Reshaping a minibinder for a Streptomyces carrier domain

A serine in a Gly-Gly-His-Ser-Leu motif is the landmark of this site on the target, a carrier domain-containing protein from Streptomyces. The binder is a helical miniprotein of 82 residues. All structures and outcomes here are computed, and none is measured.

Target sequence: MAERLLAEIWEELLGVTGVGAGDDFFALGGHSLLATRLTGRIAARIGTRVPLRLVFEHPVLADLAQHLPASDSWASSEAIPRVQRVRGRIGR

Starting binder: MSKKKKRDKKIFKILTAILDDPKDREILIKLLKKKNKKALLKALKKIVSKYSPNITEEDVKEILIAAIVYLEEELELKKKKK

A model of the two together, with the target as the first chain:
Amino acid sequence: MAERLLAEIWEELLGVTGVGAGDDFFALGGHSLLATRLTGRIAARIGTRVPLRLVFEHPVLADLAQHLPASDSWASSEAIPRVQRVRGRIGR
Amino acid sequence: MSKKKKRDKKIFKILTAILDDPKDREILIKLLKKKNKKALLKALKKIVSKYSPNITEEDVKEILIAAIVYLEEELELKKKKK
Repeated sequence: MAERLLAEIWEELLGVTGVGAGDDFFALGGHSLLATRLTGRIAARIGTRVPLRLVFEHPVLADLAQHLPASDSWASSEAIPRVQRVRGRIGR
Repeated sequence: MSKKKKRDKKIFKILTAILDDPKDREILIKLLKKKNKKALLKALKKIVSKYSPNITEEDVKEILIAAIVYLEEELELKKKKK
């Protein structure tokens, strides 16, 4: 449900493309400051701040998405693939 | 490789514990609104020592930066609510 929105936010914050539902935020280069910004970007999209603890406890995208509060912002139920291109280097 | 990631996880764990404690959050919010960086750092050092007495000043500053960003964004959201 929220997986596509999270993937877009992660790609923007981490500077990568091809984030999949099975990717780990910290394995992709996340850390404390980026996790704080992640919760801020989620809040901007859904109007409610989620606890920073959820990112610590659920660093995998699909798991985090399942623990986010329901919101009209995820009205689309499109799931993303578990594995996508990670760190895309297109054009080389 | 693993040494930096272990430090990052430790710092993140402390940050989440501080932001989950309403008393610690209120202290930091009040000081943040006063825009006194020295007082904020001093208060955060005291708070963090509860979780890691051997914390370095570099780690405290990293926690401070992340906490400031978190709390400022939270305050902005409350303003936009009504």

The binder's helix 1 lies against the target's Phe26, Leu52 and Phe56, while helix 4 crosses the landmark Ser32, Leu33 and Thr36. Mutations are always in the binder, and each variant is compared with the baseline, the best design so far.

Q: Is Glu73Asp worth making?

A: Not for binding; no change is expected. The shorter acid in helix 4 loses a salt bridge to the target's Arg49 and only grazes Thr36 and Gly40, so that bridge seems dispensable. The baseline stays.

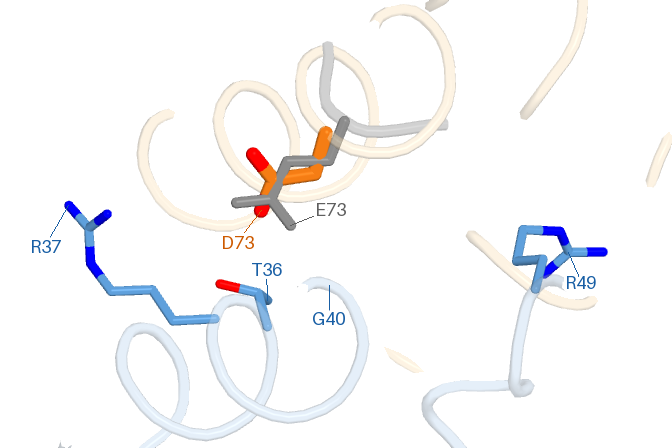
Glu73Asp is shown with the old side chain gray, the new one orange, and target Thr36, Arg37, Gly40 and Arg49 blue. These views use one predicted model apiece and draw its polar contacts as dashes; the text follows the consensus of the predictions, so the two can differ.

Q: How does Ile11Val/Phe12Met/Lys13Pro/Leu19Met alter recognition of the target?

A: Predicted recognition worsens, and the variant is dropped. Binder Phe12 normally sits among the target's Phe26, Leu52 and Phe56, with Lys13 against Phe56, but this variant cannot be placed reliably. Proline may disrupt helix 1, though no mutation is tested alone.

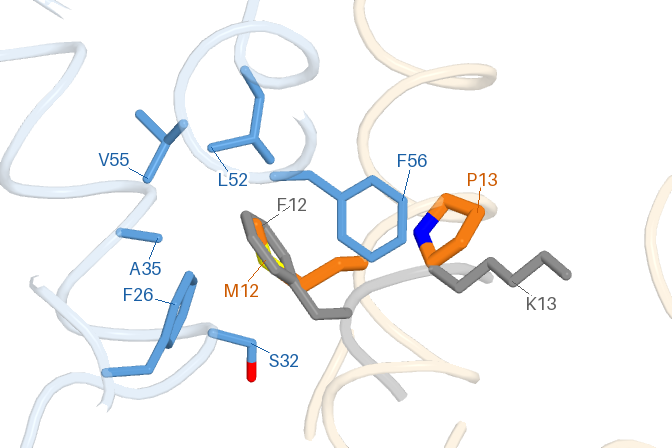
Phe12Met and Lys13Pro appear with target Phe26, Leu52 and Phe56.

Q: Is binding stronger or weaker with Ala66Ser?

A: Neither; it is predicted to be about equal. Alanine rests against the target's Ser32 and Leu33, while serine hydrogen-bonds to Ser32 and the Leu33 backbone. Those bonds may only repay the cost of shedding water. Alanine stays.

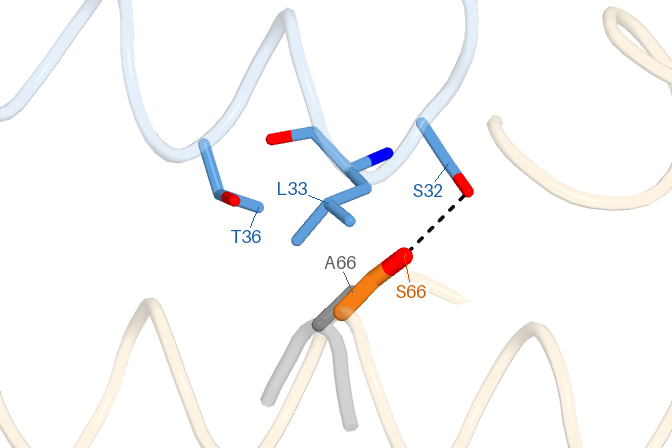
Ala66Ser is drawn with target Ser32, Leu33 and Thr36.

Q: Would Glu73Leu be worthwhile?

A: Probably not; binding is predicted to fall, so the baseline stands. Leucine cannot form the salt bridge to target Arg49, and no dependable binding arrangement emerges. Since aspartate loses that bridge harmlessly, the likelier problem is a hydrophobic side chain in a polar spot.

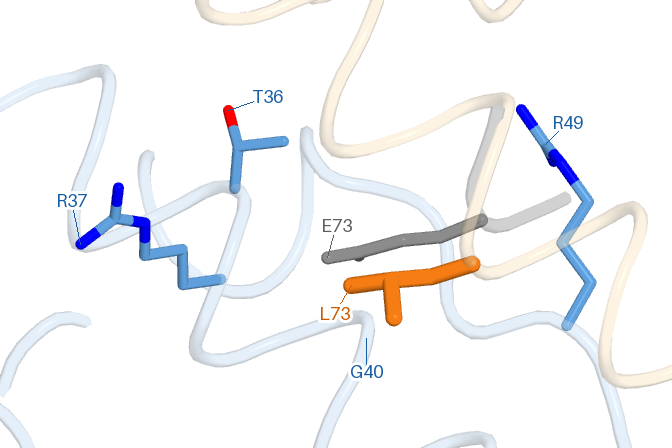
Glu73Leu appears beside target Thr36, Arg37 and Arg49.

Q: What does Thr16Ile do to recognition?

A: Modelled recognition improves. Isoleucine keeps threonine's contacts with the target's Leu52 and Arg53 and also reaches Phe56, plausibly covering this hydrophobic patch better. Binder Asp8 and Lys9 gain contacts with target His31 and Phe26, respectively. This becomes the baseline.

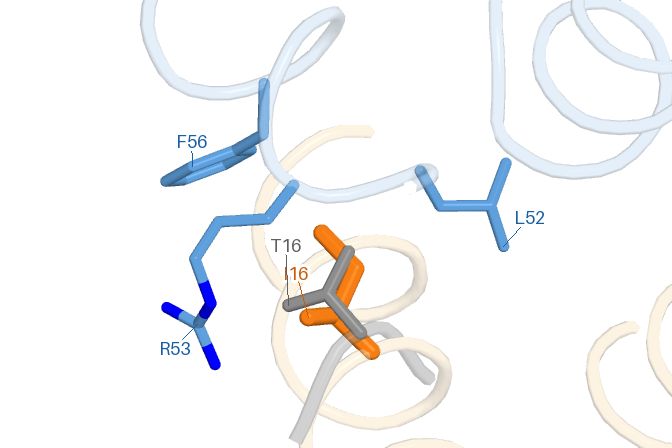
Thr16Ile is shown with target Leu52, Arg53 and Phe56.

Q: Stronger or weaker: which describes binding with Phe12Leu/Asp20Lys/Leu77Gly?

A: Far weaker, by prediction, with no reliable placement, so it is discarded. Lysine puts a positive charge where Asp20 pairs with target Arg53, glycine may loosen helix 4, and leucine shrinks a central hydrophobic contact. Their effects cannot be separated here.

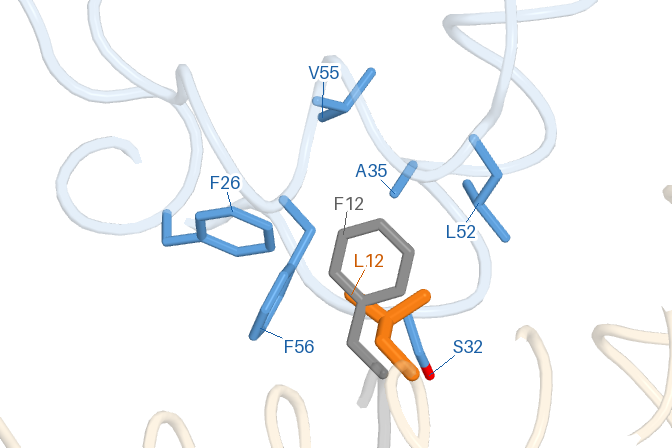
Phe12Leu appears among target Phe26, Ala35, Leu52 and Phe56.

Q: Is there a case for Leu40Phe/Ala66Ser/Tyr70Gln?

A: Probably not; predicted binding falls steeply, and the baseline holds. The variant, whose position on the target is uncertain, removes the Tyr70 ring from beside target Thr36, Arg49 and Leu52. Binder Leu40, in helix 3, has no lasting target contact, so any harm there might come through the fold.

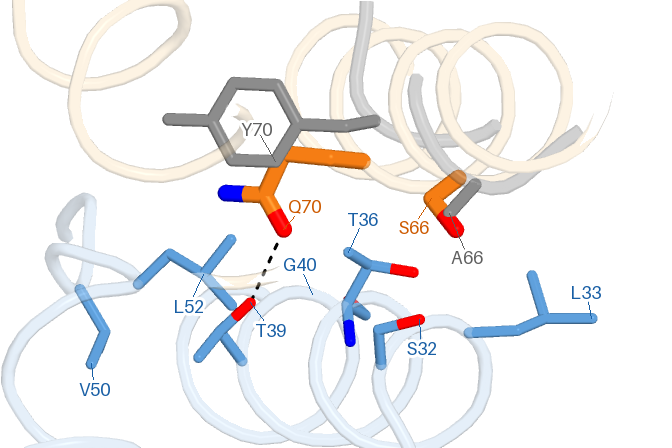
Tyr70Gln and Ala66Ser are drawn with target Ser32, Leu33, Thr36 and Leu52.

Q: How does Lys5Val/Phe12Leu/Ala66Ser affect recognition?

A: Recognition is predicted to improve. Val5 lies against target Phe26, replacing lysine's hydrogen bond to that residue's backbone. Leu12 keeps most of phenylalanine's hydrophobic neighbours, though not target Val55. Binder Ser66 and Glu62 both hydrogen-bond to target Ser32. All three mutations enter the baseline, with the credit undivided.

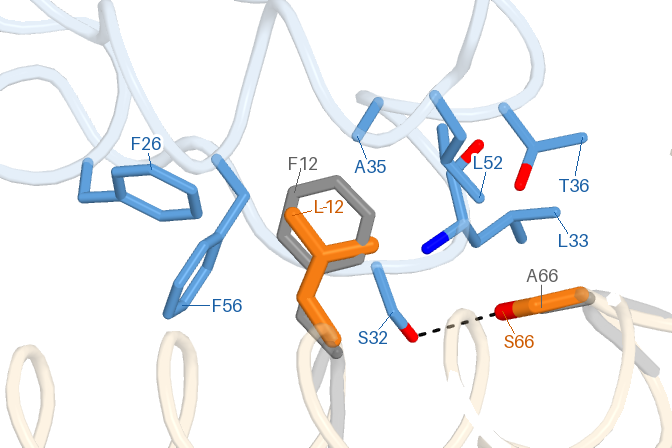
Phe12Leu and Ala66Ser appear with target Phe26, Ser32, Leu33 and Phe56.

Q: Does Lys9Arg make binding stronger or weaker?

A: Neither; computed binding is about equal. Arginine keeps the contact with target Phe26 and reaches Phe56, hydrogen-bonding to its backbone. The added contacts bring no evident benefit, so lysine stays.

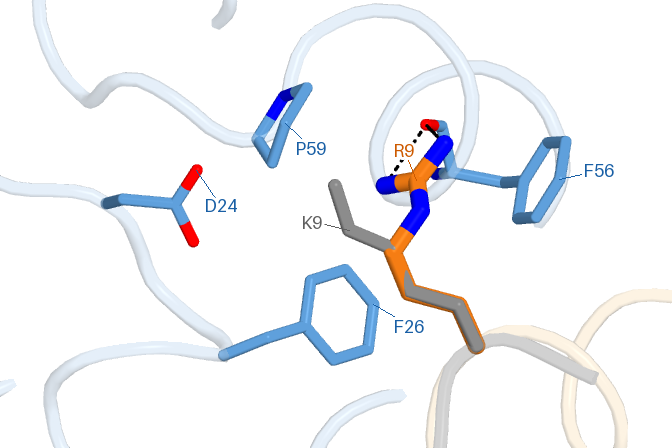
Lys9Arg is shown near target Phe26, Phe56 and Pro59.

Q: Is Leu12Glu worth adopting?

A: Probably not; a large loss of binding is predicted. Of leucine's target partners, glutamate keeps only Phe56, and binder Val5, Asp8 and Lys9 lose contacts too. The hydrophobic pocket apparently resists a buried charge. Leucine stays.

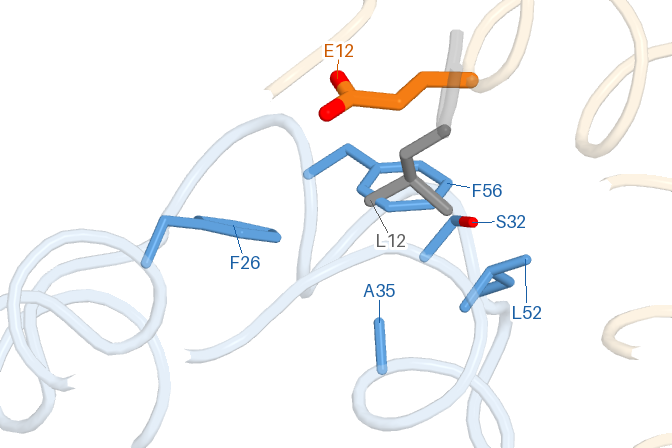
Leu12Glu is drawn among target Phe26, Ala35, Leu52 and Phe56.

Q: How does recognition respond to Leu12Ser/Leu19Met/Tyr70Met/Glu73Gly?

A: It worsens greatly in the prediction, which finds no convincing complex, and nothing is kept. Serine is probably too small and polar for Leu12's pocket, but the variant also replaces Tyr70 and Glu73, both partners of target Arg49, so the cause is unresolved.

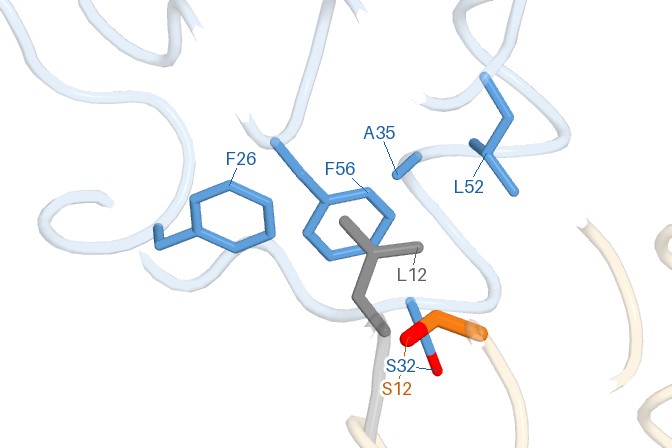
Leu12Ser appears with target Phe26, Leu52 and Phe56.

Q: Pick the word for binding with Lys9Arg/Asp20Glu/Leu77Trp: stronger or weaker?

A: Stronger, as modelled, making this the baseline. Where leucine meets only target Arg49, tryptophan spreads across Ala43, Gly47, Thr48 and Arg49, although binder Tyr70 lets go of Arg49. Glu20 preserves the salt bridge to target Arg53, and Arg9 reaches Phe56. Lys9Arg alone is neutral, suggesting that the gain needs at least one of the others.

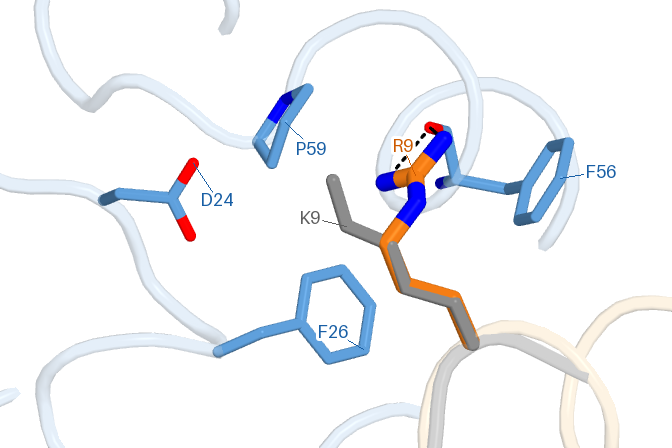
Lys9Arg is drawn beside target Asp24, Phe26 and Phe56.

Q: Would Arg9Lys/Leu15Tyr/Ile16Ser be worth making?

A: Probably not; binding is expected to drop sharply, and the baseline remains. Ser16 loses isoleucine's contacts with target Leu52 and Arg53, and Lys9 gives up Phe56, while Tyr15 adds a hydrogen bond to target Thr36. Lost hydrophobic cover at position 16 is a plausible cause, consistent with Thr16Ile.

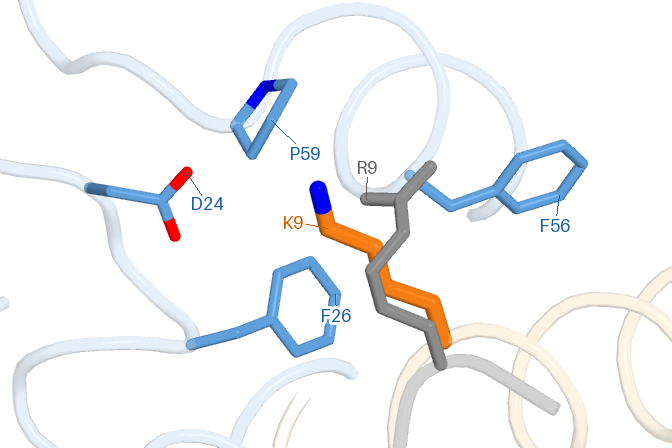
Arg9Lys appears near target Phe26, Phe56 and Pro59.

Q: How does Lys6Arg alter recognition?

A: Predicted recognition is unchanged. Both side chains are positive, and neither engages the target steadily. The mutation is not kept.

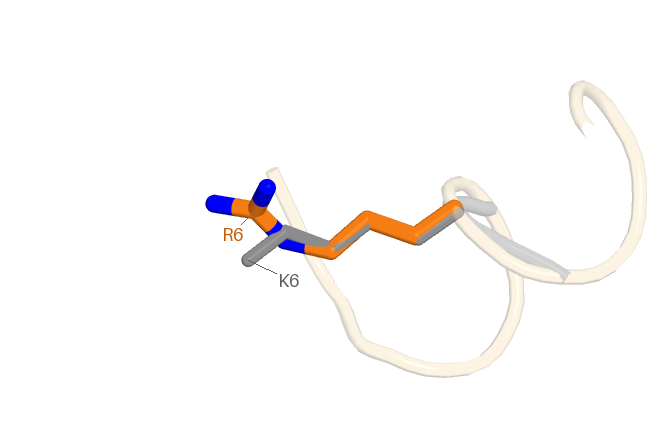
Lys6Arg is shown with no target residue near enough to draw.

Q: Is binding stronger or weaker with Asp8Asn/Thr56Ser/Glu73Gln/Leu75Ile?

A: Stronger, by prediction, and all four join the baseline. Asn8 stays against target His31 and adds a hydrogen bond to the Gly30 backbone. Binder Glu73 by now only brushes the target, whereas Gln73 bonds to the Thr36 backbone. Unlike carboxylates, amides can donate hydrogen bonds, which may help. Binder Arg9 loses its backbone bond to target Phe56. Binder positions 56 and 75 make no steady contact, though indirect effects remain possible.

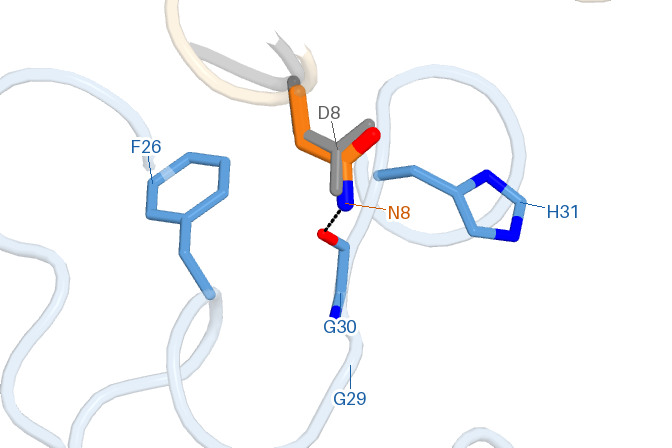
Asp8Asn is drawn with target Gly29, Gly30 and His31.

Q: Is Tyr70Gln worthwhile by itself?

A: Not for binding; no change is expected, and tyrosine stays. Glutamine retains the contact with target Leu52 and adds Thr36, so the ring seems unnecessary in this baseline.

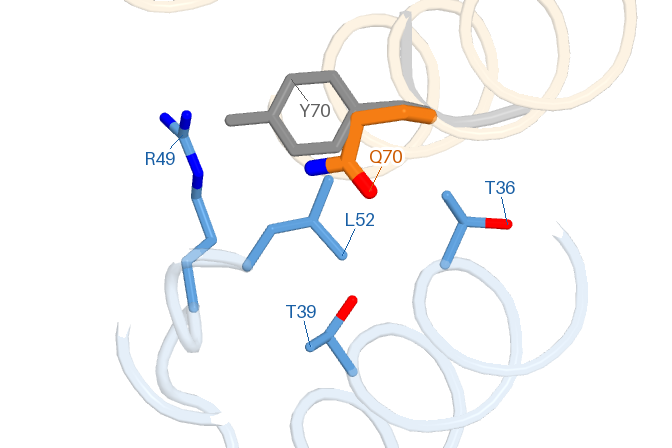
Tyr70Gln appears beside target Thr36, Arg49 and Leu52.

Q: What happens to recognition with Lys4Met?

A: Modelled recognition stays level. Neither residue, near the start of helix 1, holds a contact with the target. The baseline is unchanged.

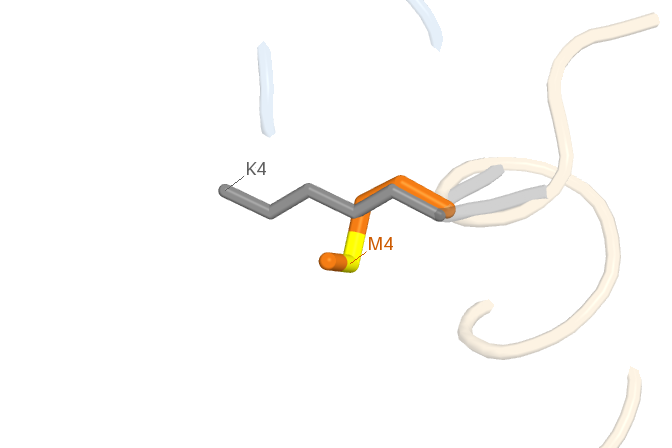
Lys4Met is shown without target residues, as none lies close.

Q: Stronger or weaker: how does Glu62Thr/Glu74Arg/Trp77Glu bind?

A: Weaker binding is predicted, so it is set aside. Thr62 loses glutamate's hydrogen bonds to target Ser32, Arg74 brings a like charge beside target Arg49, and Glu77 surrenders tryptophan's broad contact, merely skimming Ala43. Any of these could contribute.

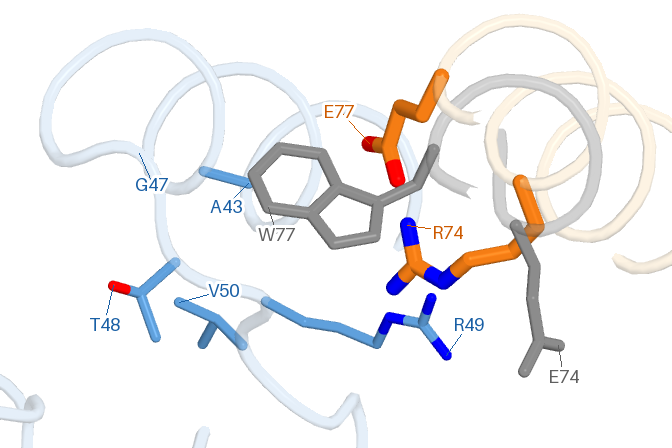
Trp77Glu and Glu74Arg appear with target Ala43, Gly47, Thr48 and Arg49.

Q: Is Asn8Ser/Arg9Pro/Glu62Phe worth making?

A: Probably not; computed binding falls a long way, and the baseline stands. Ser8 keeps the bond to target Gly30, but Pro9 and binder Val5 lose touch with Phe26, perhaps because proline distorts helix 1. Phe62 trades the hydrogen bonds to target Ser32 for contact with His31 and Leu33.

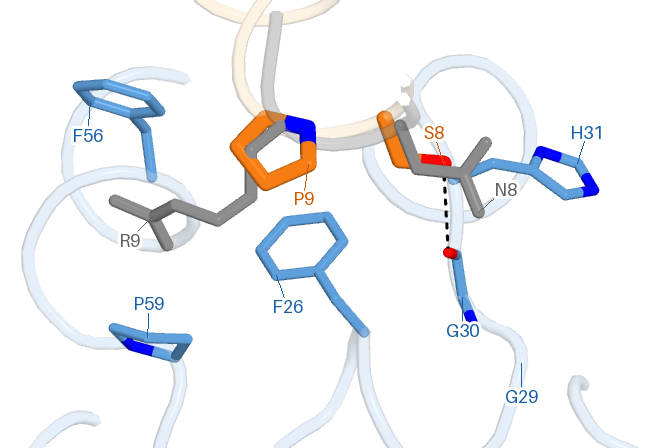
Asn8Ser and Arg9Pro are drawn with target Phe26, Gly30, His31 and Phe56.

The best design overall is the baseline reached with Asp8Asn/Thr56Ser/Glu73Gln/Leu75Ile, which also carries Thr16Ile, Lys5Val/Phe12Leu/Ala66Ser and Lys9Arg/Asp20Glu/Leu77Trp. It is predicted to bind far better than the start, with a confidently modelled interface.

Final binder: MSKKVKRNRKILKILIAILEDPKDREILIKLLKKKNKKALLKALKKIVSKYSPNISEEDVKEILISAIVYLEQEIEWKKKKK

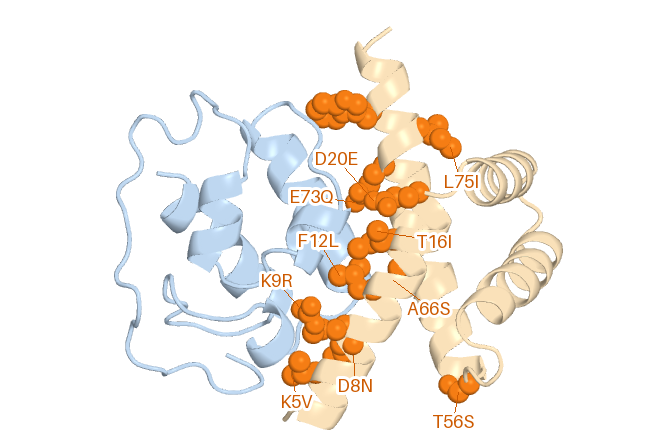
The final complex shows the target in pale blue, the binder in pale orange and the side chains that differ from the start as orange spheres.

On helix 1, the predictions favor hydrophobic side chains, Leu12 and Ile16, over the target patch formed by Phe26, Leu52 and Phe56. These have the clearest support from single mutations. Around them, the favored combinations offer Val5 and Arg9 to target Phe26, Asn8 to the Gly30 backbone, and an acid at position 20 to Arg53.

On helix 4, they favor hydrogen-bonding Glu62 and Ser66 at target Ser32, a polar residue at position 73, and a broad Trp77 over target Ala43 and Arg49, though most of this evidence comes from grouped mutations. They weigh against charge at position 12 and leucine at 73 and, less certainly, against proline in helix 1, small polar residues at 12 or 16, and positive charges facing the target's Arg49 or Arg53.